Designing an antibody Fv against a Deinococcus glutaredoxin family protein

How does an antibody cover an exposed tryptophan and proline while also satisfying the charged side chains around them? That is the chemical problem at this site on a glutaredoxin family protein from Deinococcus. The two rings offer nonpolar surface where a loop meets a helix, but nearby arginines and acidic residues need polar partners if they are to give up their water.

The target sequence is: MTQQPIRMYSTSWCPDCRAAKMALDKKGIAYQEINIEEQPDAAEYVMSVNGGRRSVPTLQYGDTAASLSGFSIVKLNDFLGKAGLA

The starting Fv is: VH: EVQLLESGGGLVQPGGSLRLSCAASGFTDTIRRSSWVRQAPGKGLEWVSSIFSGDGTTYYADSVKGRFTISRDNSKNTLYLQMNSLRAEDTAVYYCAREMKDDGGQSIPFAVWGQGTTVTVSS VL: QAVLTQPASLSASPGASASLTCTLRSGISVGRKIIYWYQQKPGSPPQYLLRYYSELDKQQGSGVPSRFSGSKDASANAGILLISGLQSEDEADYYCMIELGKSLVFGGGTKLTVL

The predicted pose of the binder on its target:
């Protein structure tokens, strides 16, 4: 499969990011973690899709992106549905 | 009402050990980080260690790595700091602090603090 | 060079404004950091005041008066805590904090005196 995995934009100190990773791991869904503290263009992307807010975790799959800050399984499932992965 | 209460401080000789405890009440969020922050007499705040409740990952300041261990007892909602090989420079008030999330779900590190427990390391 | 530098002390008159600076070490851009601010009164633990990343991404602590606000001075590579309409109860130590890699780093603190 040549399709890109889900991208998860994160920081080192993000409990919601850790919760999102745990949930994706339990579902067996692959993702690429991108630390926005290490990559300035990644931080710019996160802000561009979140109304100027540096909100993490932000998930991206293709053209679909959403912040899962304030993590819940409901938010994850909503993202997966919108991305065509659920 | 969320509350944190530290205990276990005291006088100890260099090279000795102490175990600090922080009892937490009123918290419903289980994924936030818990931390120890210390303050030497007349000095500023220094982060010591943090643990993420959800996945158990720990981080330590360089000054305490290999000597201190942060842990949590899930059944008692209690945070611990095991301090070994204590040095005079570890003398401080040790605060327990807990991350909270704001109305938008974003993290506020060190949002809630306990009153502190005093550790004195002296011959 | 310290990661975060704060002046050790600052004095201001009641009713005036105080501007407390938190300067980041060369190589760390203030524009890419969330600056967290804490207040500590004598004999008490610190209390969270506010965080500032940008005007679109900021947050005031619960119960913190609106006369406390955050900003940044990019030319000085500094976070700013502004306290307007100073009151005697604002006399305290003020700390900034950032997340840096796998560390959490406090500034040295500023003692604010209201005369």
């Amino acid at each position: 499969m040549t399709q890109q995995p889900i991208r998860m934009y994160s920081t080192s100190w993000c409990p919601d990011c850790r919760a999102a990773k745990m949930a994706l791991d339990k579902k067996g869904i692959a993702y690429q973690e991108i630390n926005i503290e290490e990559q300035p263009d990644a931080a710019e992307y996160v802000m561009s899709v979140n109304g100027g807010r540096r909100s993490v975790p932000t998930l991206q799959y293709g053209d679909t992106a959403a912040s899962l800050s304030g993590f819940s399984i409901v938010k994850l499932n909503d993202f997966l549905g919108k991305a065509g992965l659920a | 009402e969320v509350q944190l209460l530290e205990s276990g401080g005291g006088l100890v000789q260099p090279g000795g050990s102490l175990r600090l405890s922080c009892a937490a009440s009123g918290f419903t969020d289980t994924i936030r980080r818990s931390s120890w922050v210390r303050q030497a007499p007349g000095k500023g705040l220094e982060w010591v260690s943090s643990i993420f409740s959800g996945d158990g990952t720990t981080y330590y300041a360089d000054s305490v790595k290999g000597r201190f261990t942060i842990s949590r007892d899930n059944s008692k909602n209690t945070l611990y700091l095991q301090m070994n090989s204590l040095r005079a420079e570890d003398t401080a008030v040790y605060y327990c602090a807990r991350e909270m999330k704001d109305d938008g779900g974003q993290s506020i590190p060190f949002a809630v603090w306990g009153q502190g427990t005093t550790v004195t390391v002296s011959s | 060079q310290a990661v975060l530098t704060q002046p050790a002390s600052l004095s201001a008159s009641p009713g005036a404004s105080a501007s407390l600076t938190c300067t980041l070490r060369s190589g760390i851009s203030v524009g890419r950091k969330i600056i967290y601010w804490y207040q500590q009164k004598p004999g008490s633990p610190p209390q969270y005041l506010l965080r500032y990343y940008s005007e679109l991404d900021k947050q005031q602590g619960s119960g913190v008066p609106s006369r406390f606000s955050g900003s940044k001075d990019a030319s000085a590579n500094a976070g700013i805590l502004l306290i307007s309409g100073l009151q005697s109860e604002d006399e305290a130590d003020y700390y900034c904090m950032i997340e840096l890699g796998k560390s959490l780093v406090f500034g040295g603190g500023t003692k604010l005196t209201v005369l």

Nothing here is measured: the structures are computed, and every verdict on binding is a prediction drawn from scoring a modeled interface. Numbering runs sequentially along each chain rather than by an antibody scheme, and binder residues are marked VH or VL.

In the starting model, both antibody chains surround target Trp13. VH also reaches target Pro15, Asp16 and Arg18 on the helix, while VL meets the loop carrying target Arg53 and Arg54. A script chooses the edits, and each trial is built on and compared with the current lead, initially the starting Fv.

Trial 1. What happens with VL p.Lys102Ile, which replaces a CDR-L3 lysine that only grazes target Trp13? Prediction: The variant scores far below the current lead and is set aside. The model cannot place it confidently on the target. The lysine's marginal contact does not explain so large an effect.

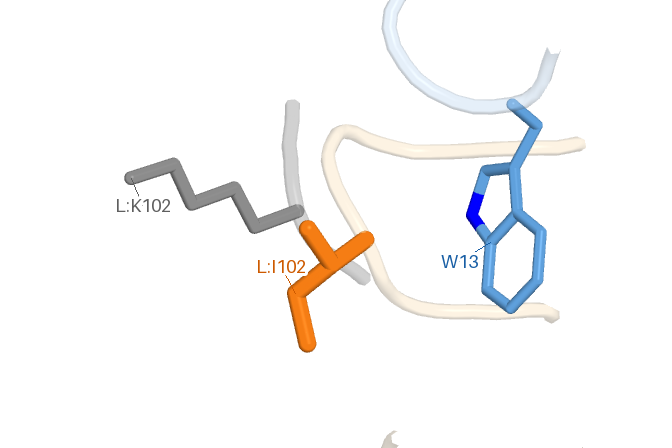
VL p.Lys102Ile beside target Trp13, with the old side chain gray, the new one orange and target residues blue, as in every close-up. The close-ups each come from a single predicted structure, whose polar contacts are dashed; the text goes by what most predictions agree on, which may be fewer bonds.

Trial 2. VH Phe52, in CDR-H2, rests against target Trp13, Pro15 and Arg18. What does VH p.Phe52Arg do? Prediction: The Fv is predicted to bind much more weakly, so phenylalanine stays. No reliable pose emerges. Arginine probably fits poorly in a space suited to a phenyl ring, and it would bring a positive charge close to target Arg18.

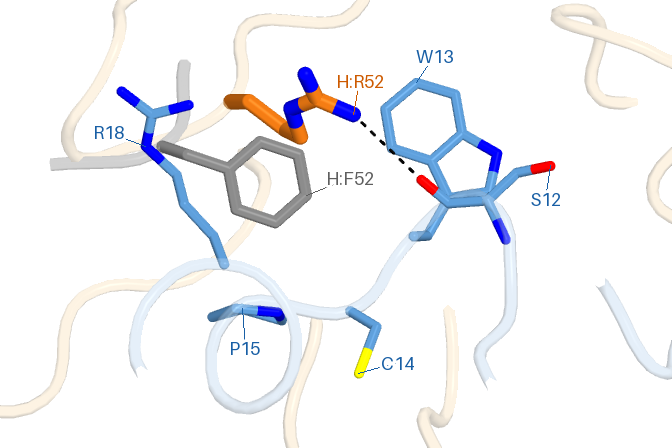
VH p.Phe52Arg among target Trp13, Pro15 and Arg18.

Trial 3. How does the pair VH p.Ile31Thr + VL p.Asp57Met fare? VH Ile31, in CDR-H1, brushes target Pro15, Asp16 and Ala19, while VL Asp57, in CDR-L2, lies against target Arg53 and hydrogen-bonds to the backbone of target Arg54. Prediction: The predicted effect is strongly negative, and neither edit is kept. The geometry of the complex becomes uncertain. Methionine cannot reproduce aspartate's polar interactions, which may matter, but this trial cannot separate the two edits.

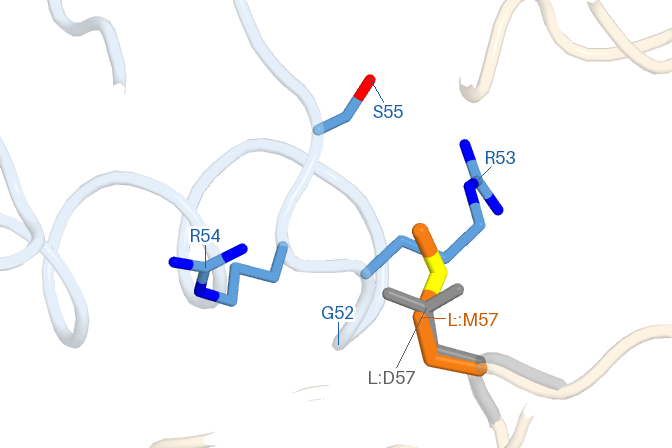
VL p.Asp57Met, laid onto the earlier design's pose, near target Arg53 and Arg54.

Trial 4. VL Leu56, in CDR-L2, makes only glancing contact with target Gly51, Gly52 and Arg53. What follows from VL p.Leu56Trp? Prediction: This variant scores below the current lead, and leucine remains. The tryptophan does settle against target Gly52, so the contacts alone do not explain the drop. Perhaps a glycine-rich turn offers too little nonpolar surface to repay accommodating so large a ring.

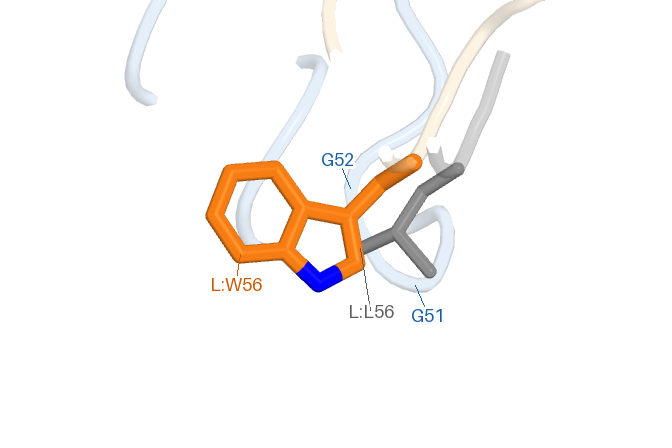
VL p.Leu56Trp next to target Gly51 and Gly52.

Trial 5. What is the effect of VL p.Ser103Met + VL p.Leu104Tyr? In CDR-L3, the serine skims target Trp13 and the leucine sits against it. Prediction: Binding is predicted to be far weaker, and both edits are dropped. The model finds no dependable arrangement for the complex. Two larger side chains may crowd the space around target Trp13, though either could be responsible alone.

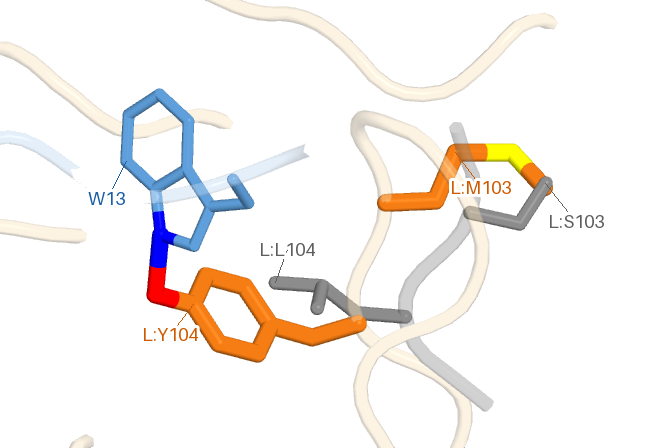
VL p.Ser103Met + VL p.Leu104Tyr beside target Trp13.

Trial 6. VL Asp57 contacts target Arg53 and hydrogen-bonds to the backbone of target Arg54. What does the single edit VL p.Asp57Tyr bring? Prediction: It scores far below the current lead, which keeps its aspartate. There is no trustworthy pose to inspect. A short, acidic side chain probably suits this arginine-bearing loop better than a longer, neutral one, a reading that also fits the methionine in trial 3.

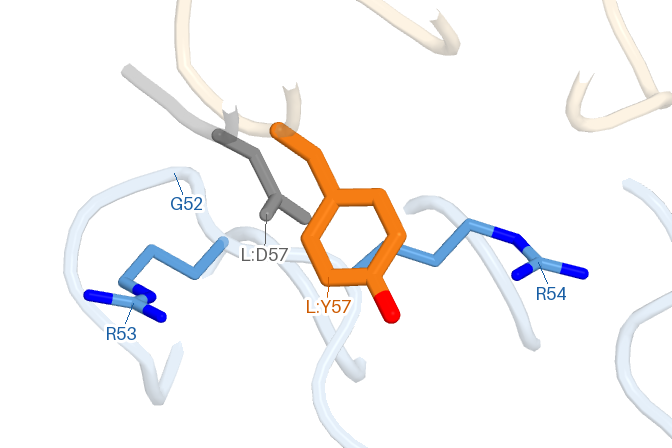
VL p.Asp57Tyr with target Gly52, Arg53 and Arg54.

Trial 7. What about VL p.Ser103His, at the CDR-L3 position that lightly touches target Trp13? Prediction: The variant scores about level with the current lead, which stays in place. Histidine makes the same faint contact as serine. The side chain probably contributes little to the interface, although that does not establish whether methionine is tolerated here.

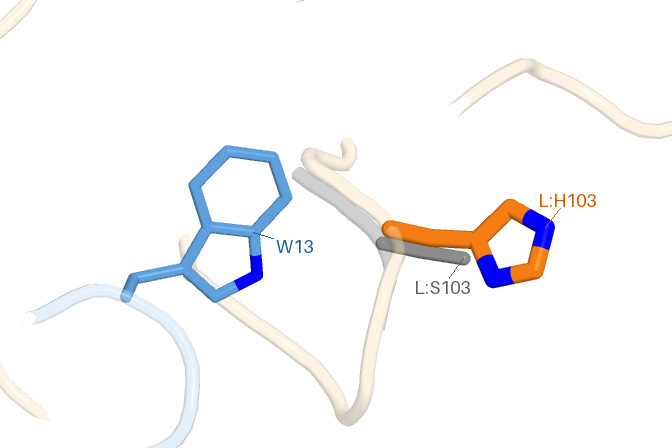
VL p.Ser103His near target Trp13.

Trial 8. VL Glu99, in CDR-L3, lies against target Trp13 and close to the like charge of target Glu37. What comes of reversing its charge with VL p.Glu99Arg? Prediction: The predicted effect is large and negative, so glutamate stays. The model no longer settles on a convincing complex. Charge pairing alone would suggest the opposite result, and one possibility is that the longer arginine cannot fit beside target Trp13.

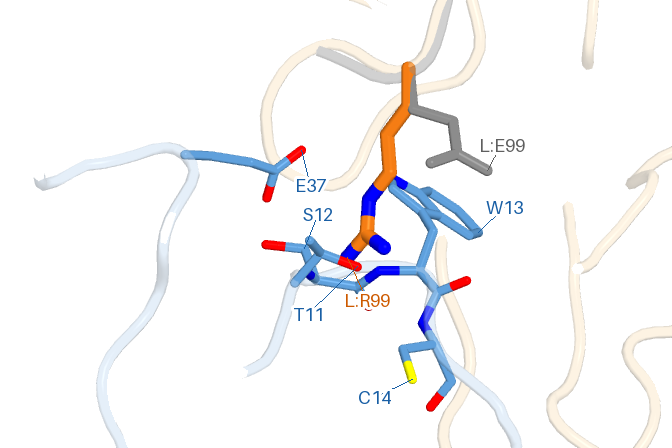
VL p.Glu99Arg, overlaid on the earlier design's pose, with target Trp13 and Glu37.

Trial 9. How does VH p.Phe52Ile compare, putting a branched aliphatic side chain where the ring meets target Trp13, Pro15 and Arg18? Prediction: The variant is predicted to bind more weakly and is not kept. VH Ile52 still touches target Pro15 and Arg18 but loses target Trp13, and VH Glu99 loses its contact with target Pro15. Being nonpolar seems insufficient here without the shape and reach of phenylalanine.

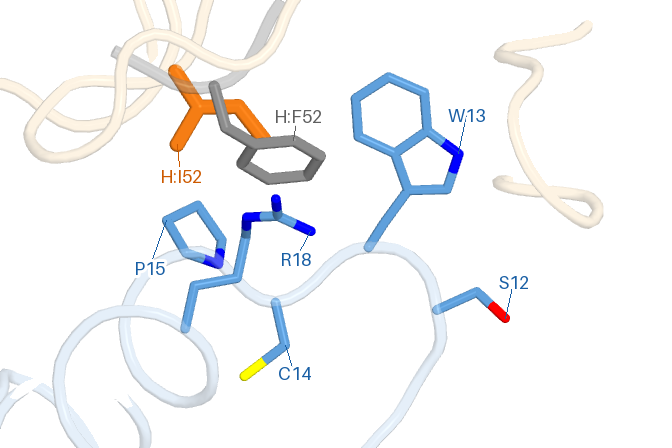
VH p.Phe52Ile among target Trp13, Pro15 and Arg18.

Trial 10. VH Tyr59, in CDR-H2, leans on target Trp13 and Arg18 and hydrogen-bonds to the latter. What happens with VH p.Tyr59Gln? Prediction: The design scores far below the current lead, and tyrosine is retained. Its position on the target is left uncertain. Glutamine can form hydrogen bonds, but it probably cannot replace the broad ring that contacts both target side chains.

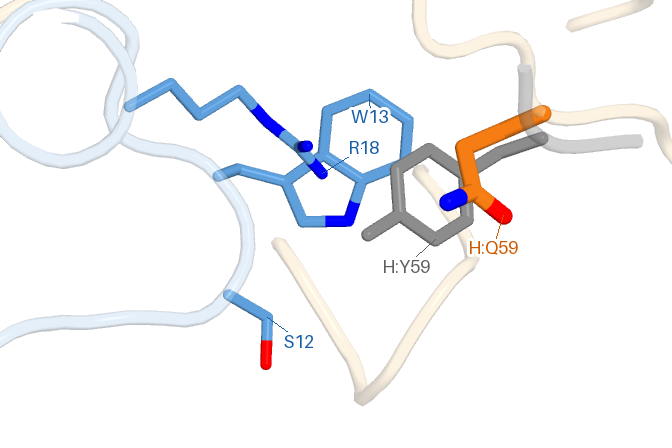
VH p.Tyr59Gln with target Ser12, Trp13 and Arg18.

Trial 11. What does VH p.Asp55Leu do in CDR-H2, where the aspartate nestles against target Arg18 and forms a salt bridge with it? Prediction: Much weaker binding is predicted, and the edit is discarded. No credible pose results. Leucine has a similar branched outline but no charge, so the loss of the salt bridge is the likely cause.

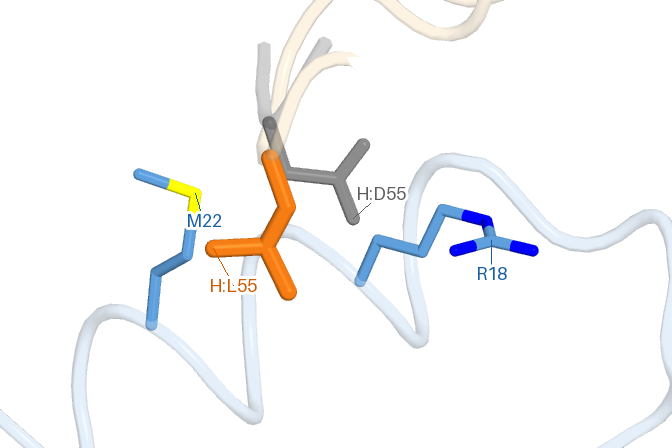
VH p.Asp55Leu, placed on the earlier design's pose, beside target Arg18 and Met22.

Trial 12. In CDR-H2, VH Gly54 has no consistent target contact, while VH Thr57 both touches and hydrogen-bonds to target Arg18. How does VH p.Gly54Val + VH p.Thr57Ser fare? Prediction: The pair scores above the current lead and takes its place. VH Val54 now covers target Arg18, Ala19 and Met22, and VH Ser57 keeps the hydrogen bond but gives up the packing. VH Ile31 also gains contact with target Pro15. Valine plausibly fills a nonpolar patch on the helix, though this trial alone cannot assign the credit.

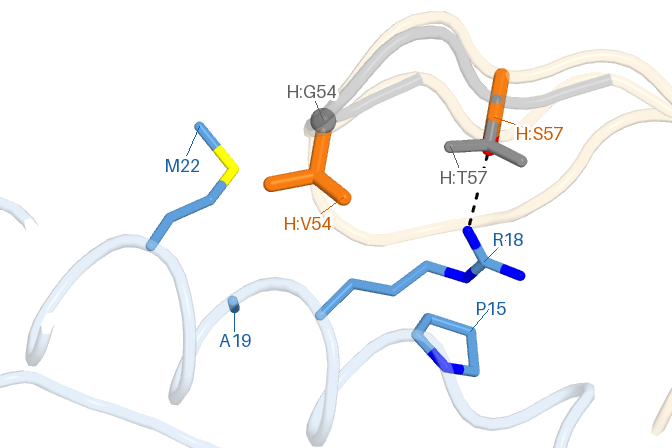
VH p.Gly54Val + VH p.Thr57Ser with target Pro15, Arg18, Ala19 and Met22.

Trial 13. VH Gln106, in CDR-H3, hydrogen-bonds to target Ser69 in the starting model, but in the current lead it touches and hydrogen-bonds to target Ser55. What follows from VH p.Gln106Lys? Prediction: The predicted effect is sharply negative, so glutamine remains. The complex cannot be modeled with confidence. Lysine lacks the amide's ability to accept a hydrogen bond, and its charge may be unwelcome near target Arg53 and Arg54.

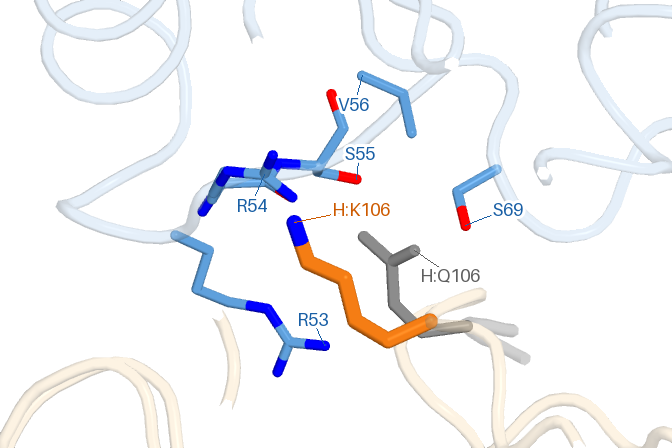
VH p.Gln106Lys, laid onto the earlier design's pose, near target Arg53, Arg54, Ser55 and Ser69.

Trial 14. What happens when VH p.Phe52Trp enlarges the ring that contacts target Trp13, Pro15 and Arg18? Prediction: The variant scores far below the current lead and is set aside. It yields no reliable pose from which to read contacts. Together with the arginine and isoleucine results, this suggests that the position favors a ring of about phenylalanine's size.

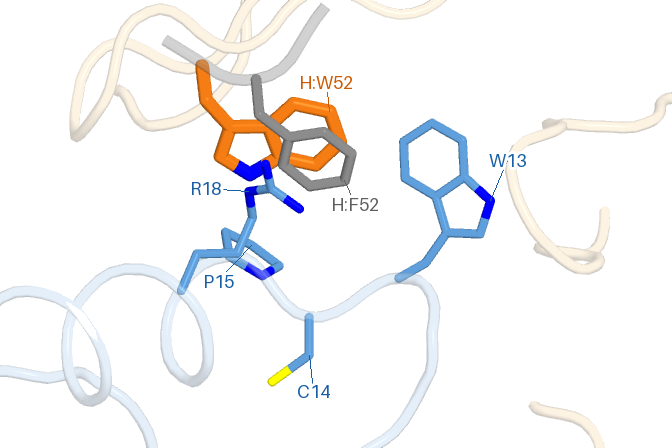
VH p.Phe52Trp with target Trp13, Cys14, Pro15 and Arg18.

Trial 15. VH Ser57 hydrogen-bonds to target Arg18. What is the effect of VH p.Ser57Thr, which returns this position to its starting residue? Prediction: The Fv is predicted to bind more tightly and becomes the current lead. Threonine keeps the hydrogen bond and adds packing against target Arg18, probably through its extra methyl group. VH Asp55 gains packing with that arginine as VH Tyr59 loses it, and VH Ile31 reaches target Phe71. VH Val54 is now the only difference from the start, which points to it as the source of the gain in trial 12.

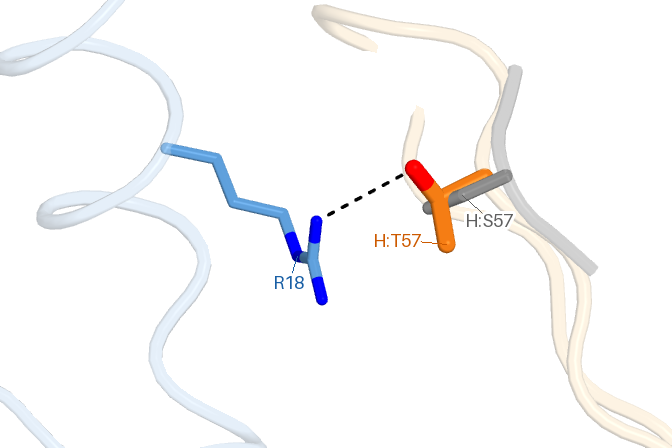
VH p.Ser57Thr beside target Arg18.

Trial 16. VH Arg33, in CDR-H1, lies along target Trp13 and hydrogen-bonds to its backbone. What does VH p.Arg33Ile do? Prediction: The predicted effect is positive, and the edit joins the current lead. Isoleucine gives up the hydrogen bond but contacts both target Trp13 and Pro15. Nearby, VH Arg32 recovers its starting contact with target Pro15 and salt bridge to target Asp16, while VH Ile31 loses target Pro15, Ala19 and Phe71. A compact nonpolar side chain probably suits the two rings, and the shift in neighboring contacts may contribute.

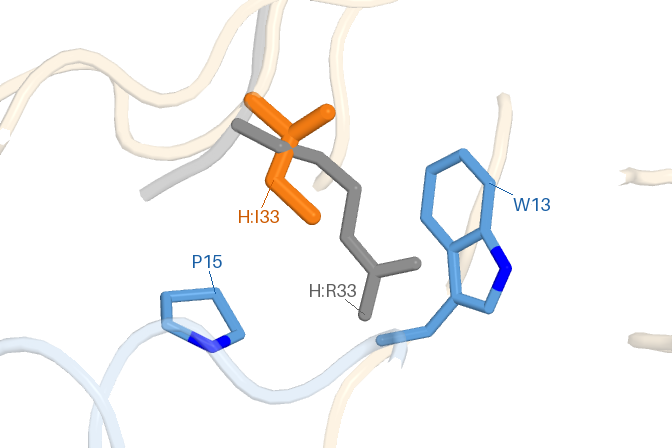
VH p.Arg33Ile with target Trp13 and Pro15.

Trial 17. With VH Ile33 and VH Thr57 in place, VH Phe52 still meets target Trp13, Pro15 and Arg18. How does VH p.Phe52Trp fare in this setting? Prediction: It scores below the current lead, and phenylalanine stays. This time there is a pose, in which tryptophan keeps those contacts and adds target Cys14, but VH Tyr59 loses a hydrogen bond to the backbone of target Ser12. The larger ring may gain its contact at a neighbor's expense.

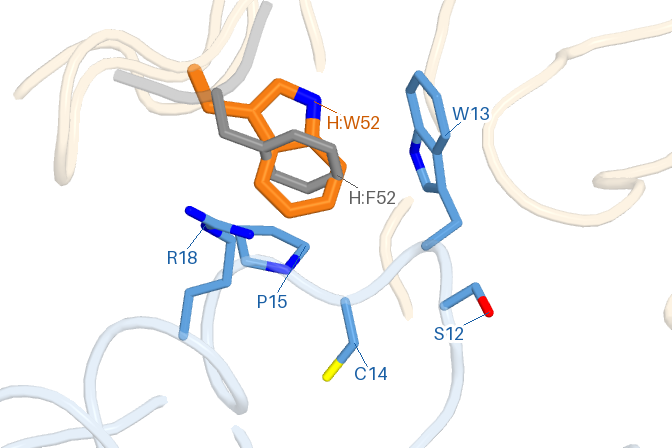
VH p.Phe52Trp among target Ser12, Trp13, Cys14, Pro15 and Arg18.

The best design of the series is the one from trial 16, which differs from the start by VH p.Arg33Ile + VH p.Gly54Val. It scores far above the starting Fv, and its interface is modeled with confidence.

Its sequence is: VH: EVQLLESGGGLVQPGGSLRLSCAASGFTDTIRISSWVRQAPGKGLEWVSSIFSVDGTTYYADSVKGRFTISRDNSKNTLYLQMNSLRAEDTAVYYCAREMKDDGGQSIPFAVWGQGTTVTVSS VL: QAVLTQPASLSASPGASASLTCTLRSGISVGRKIIYWYQQKPGSPPQYLLRYYSELDKQQGSGVPSRFSGSKDASANAGILLISGLQSEDEADYYCMIELGKSLVFGGGTKLTVL

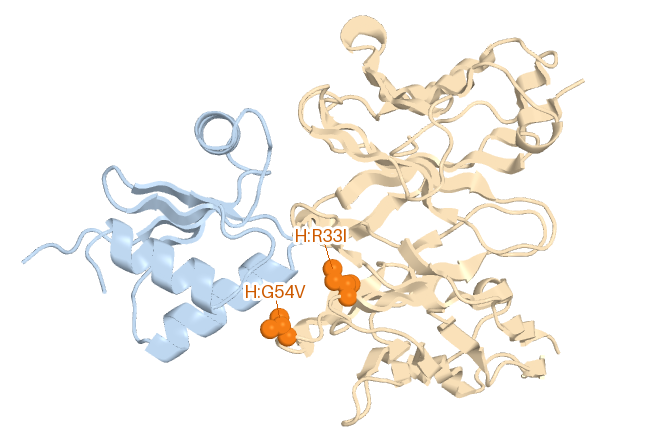
The whole final complex, with the target pale blue, the binder pale orange and the side chains from VH p.Arg33Ile + VH p.Gly54Val as orange spheres.

What does this target want from a binder? Around target Trp13 and Pro15, the predictions favor a closely fitted, largely nonpolar surface: a branched aliphatic residue at VH 33, phenylalanine at VH 52 and tyrosine at VH 59, with VL Glu99 and VL Leu104 also lining the tryptophan. Along the helix, they favor a small nonpolar side chain at VH 54 to cover target Ala19 and Met22. Target Arg18 is best served by a salt bridge from VH Asp55 and by hydrogen bonds from VH Thr57 and VH Tyr59. At the loop from target Arg53 to Ser55, the preferred partners are an acid at VL 57 and a neutral amide at VH 106.

The predictions argue against replacing the aspartates at VH 55 and VL 57 with hydrophobic residues, introducing positive charge at VH 52, VH 106 or VL 99, and placing tryptophan at VH 52 or VL 56. They also disfavor isoleucine at VL 102 and enlarging VL 103 and VL 104 together. Overall, they favor modest nonpolar side chains that fit the target's rings and helix while leaving its arginines their polar partners.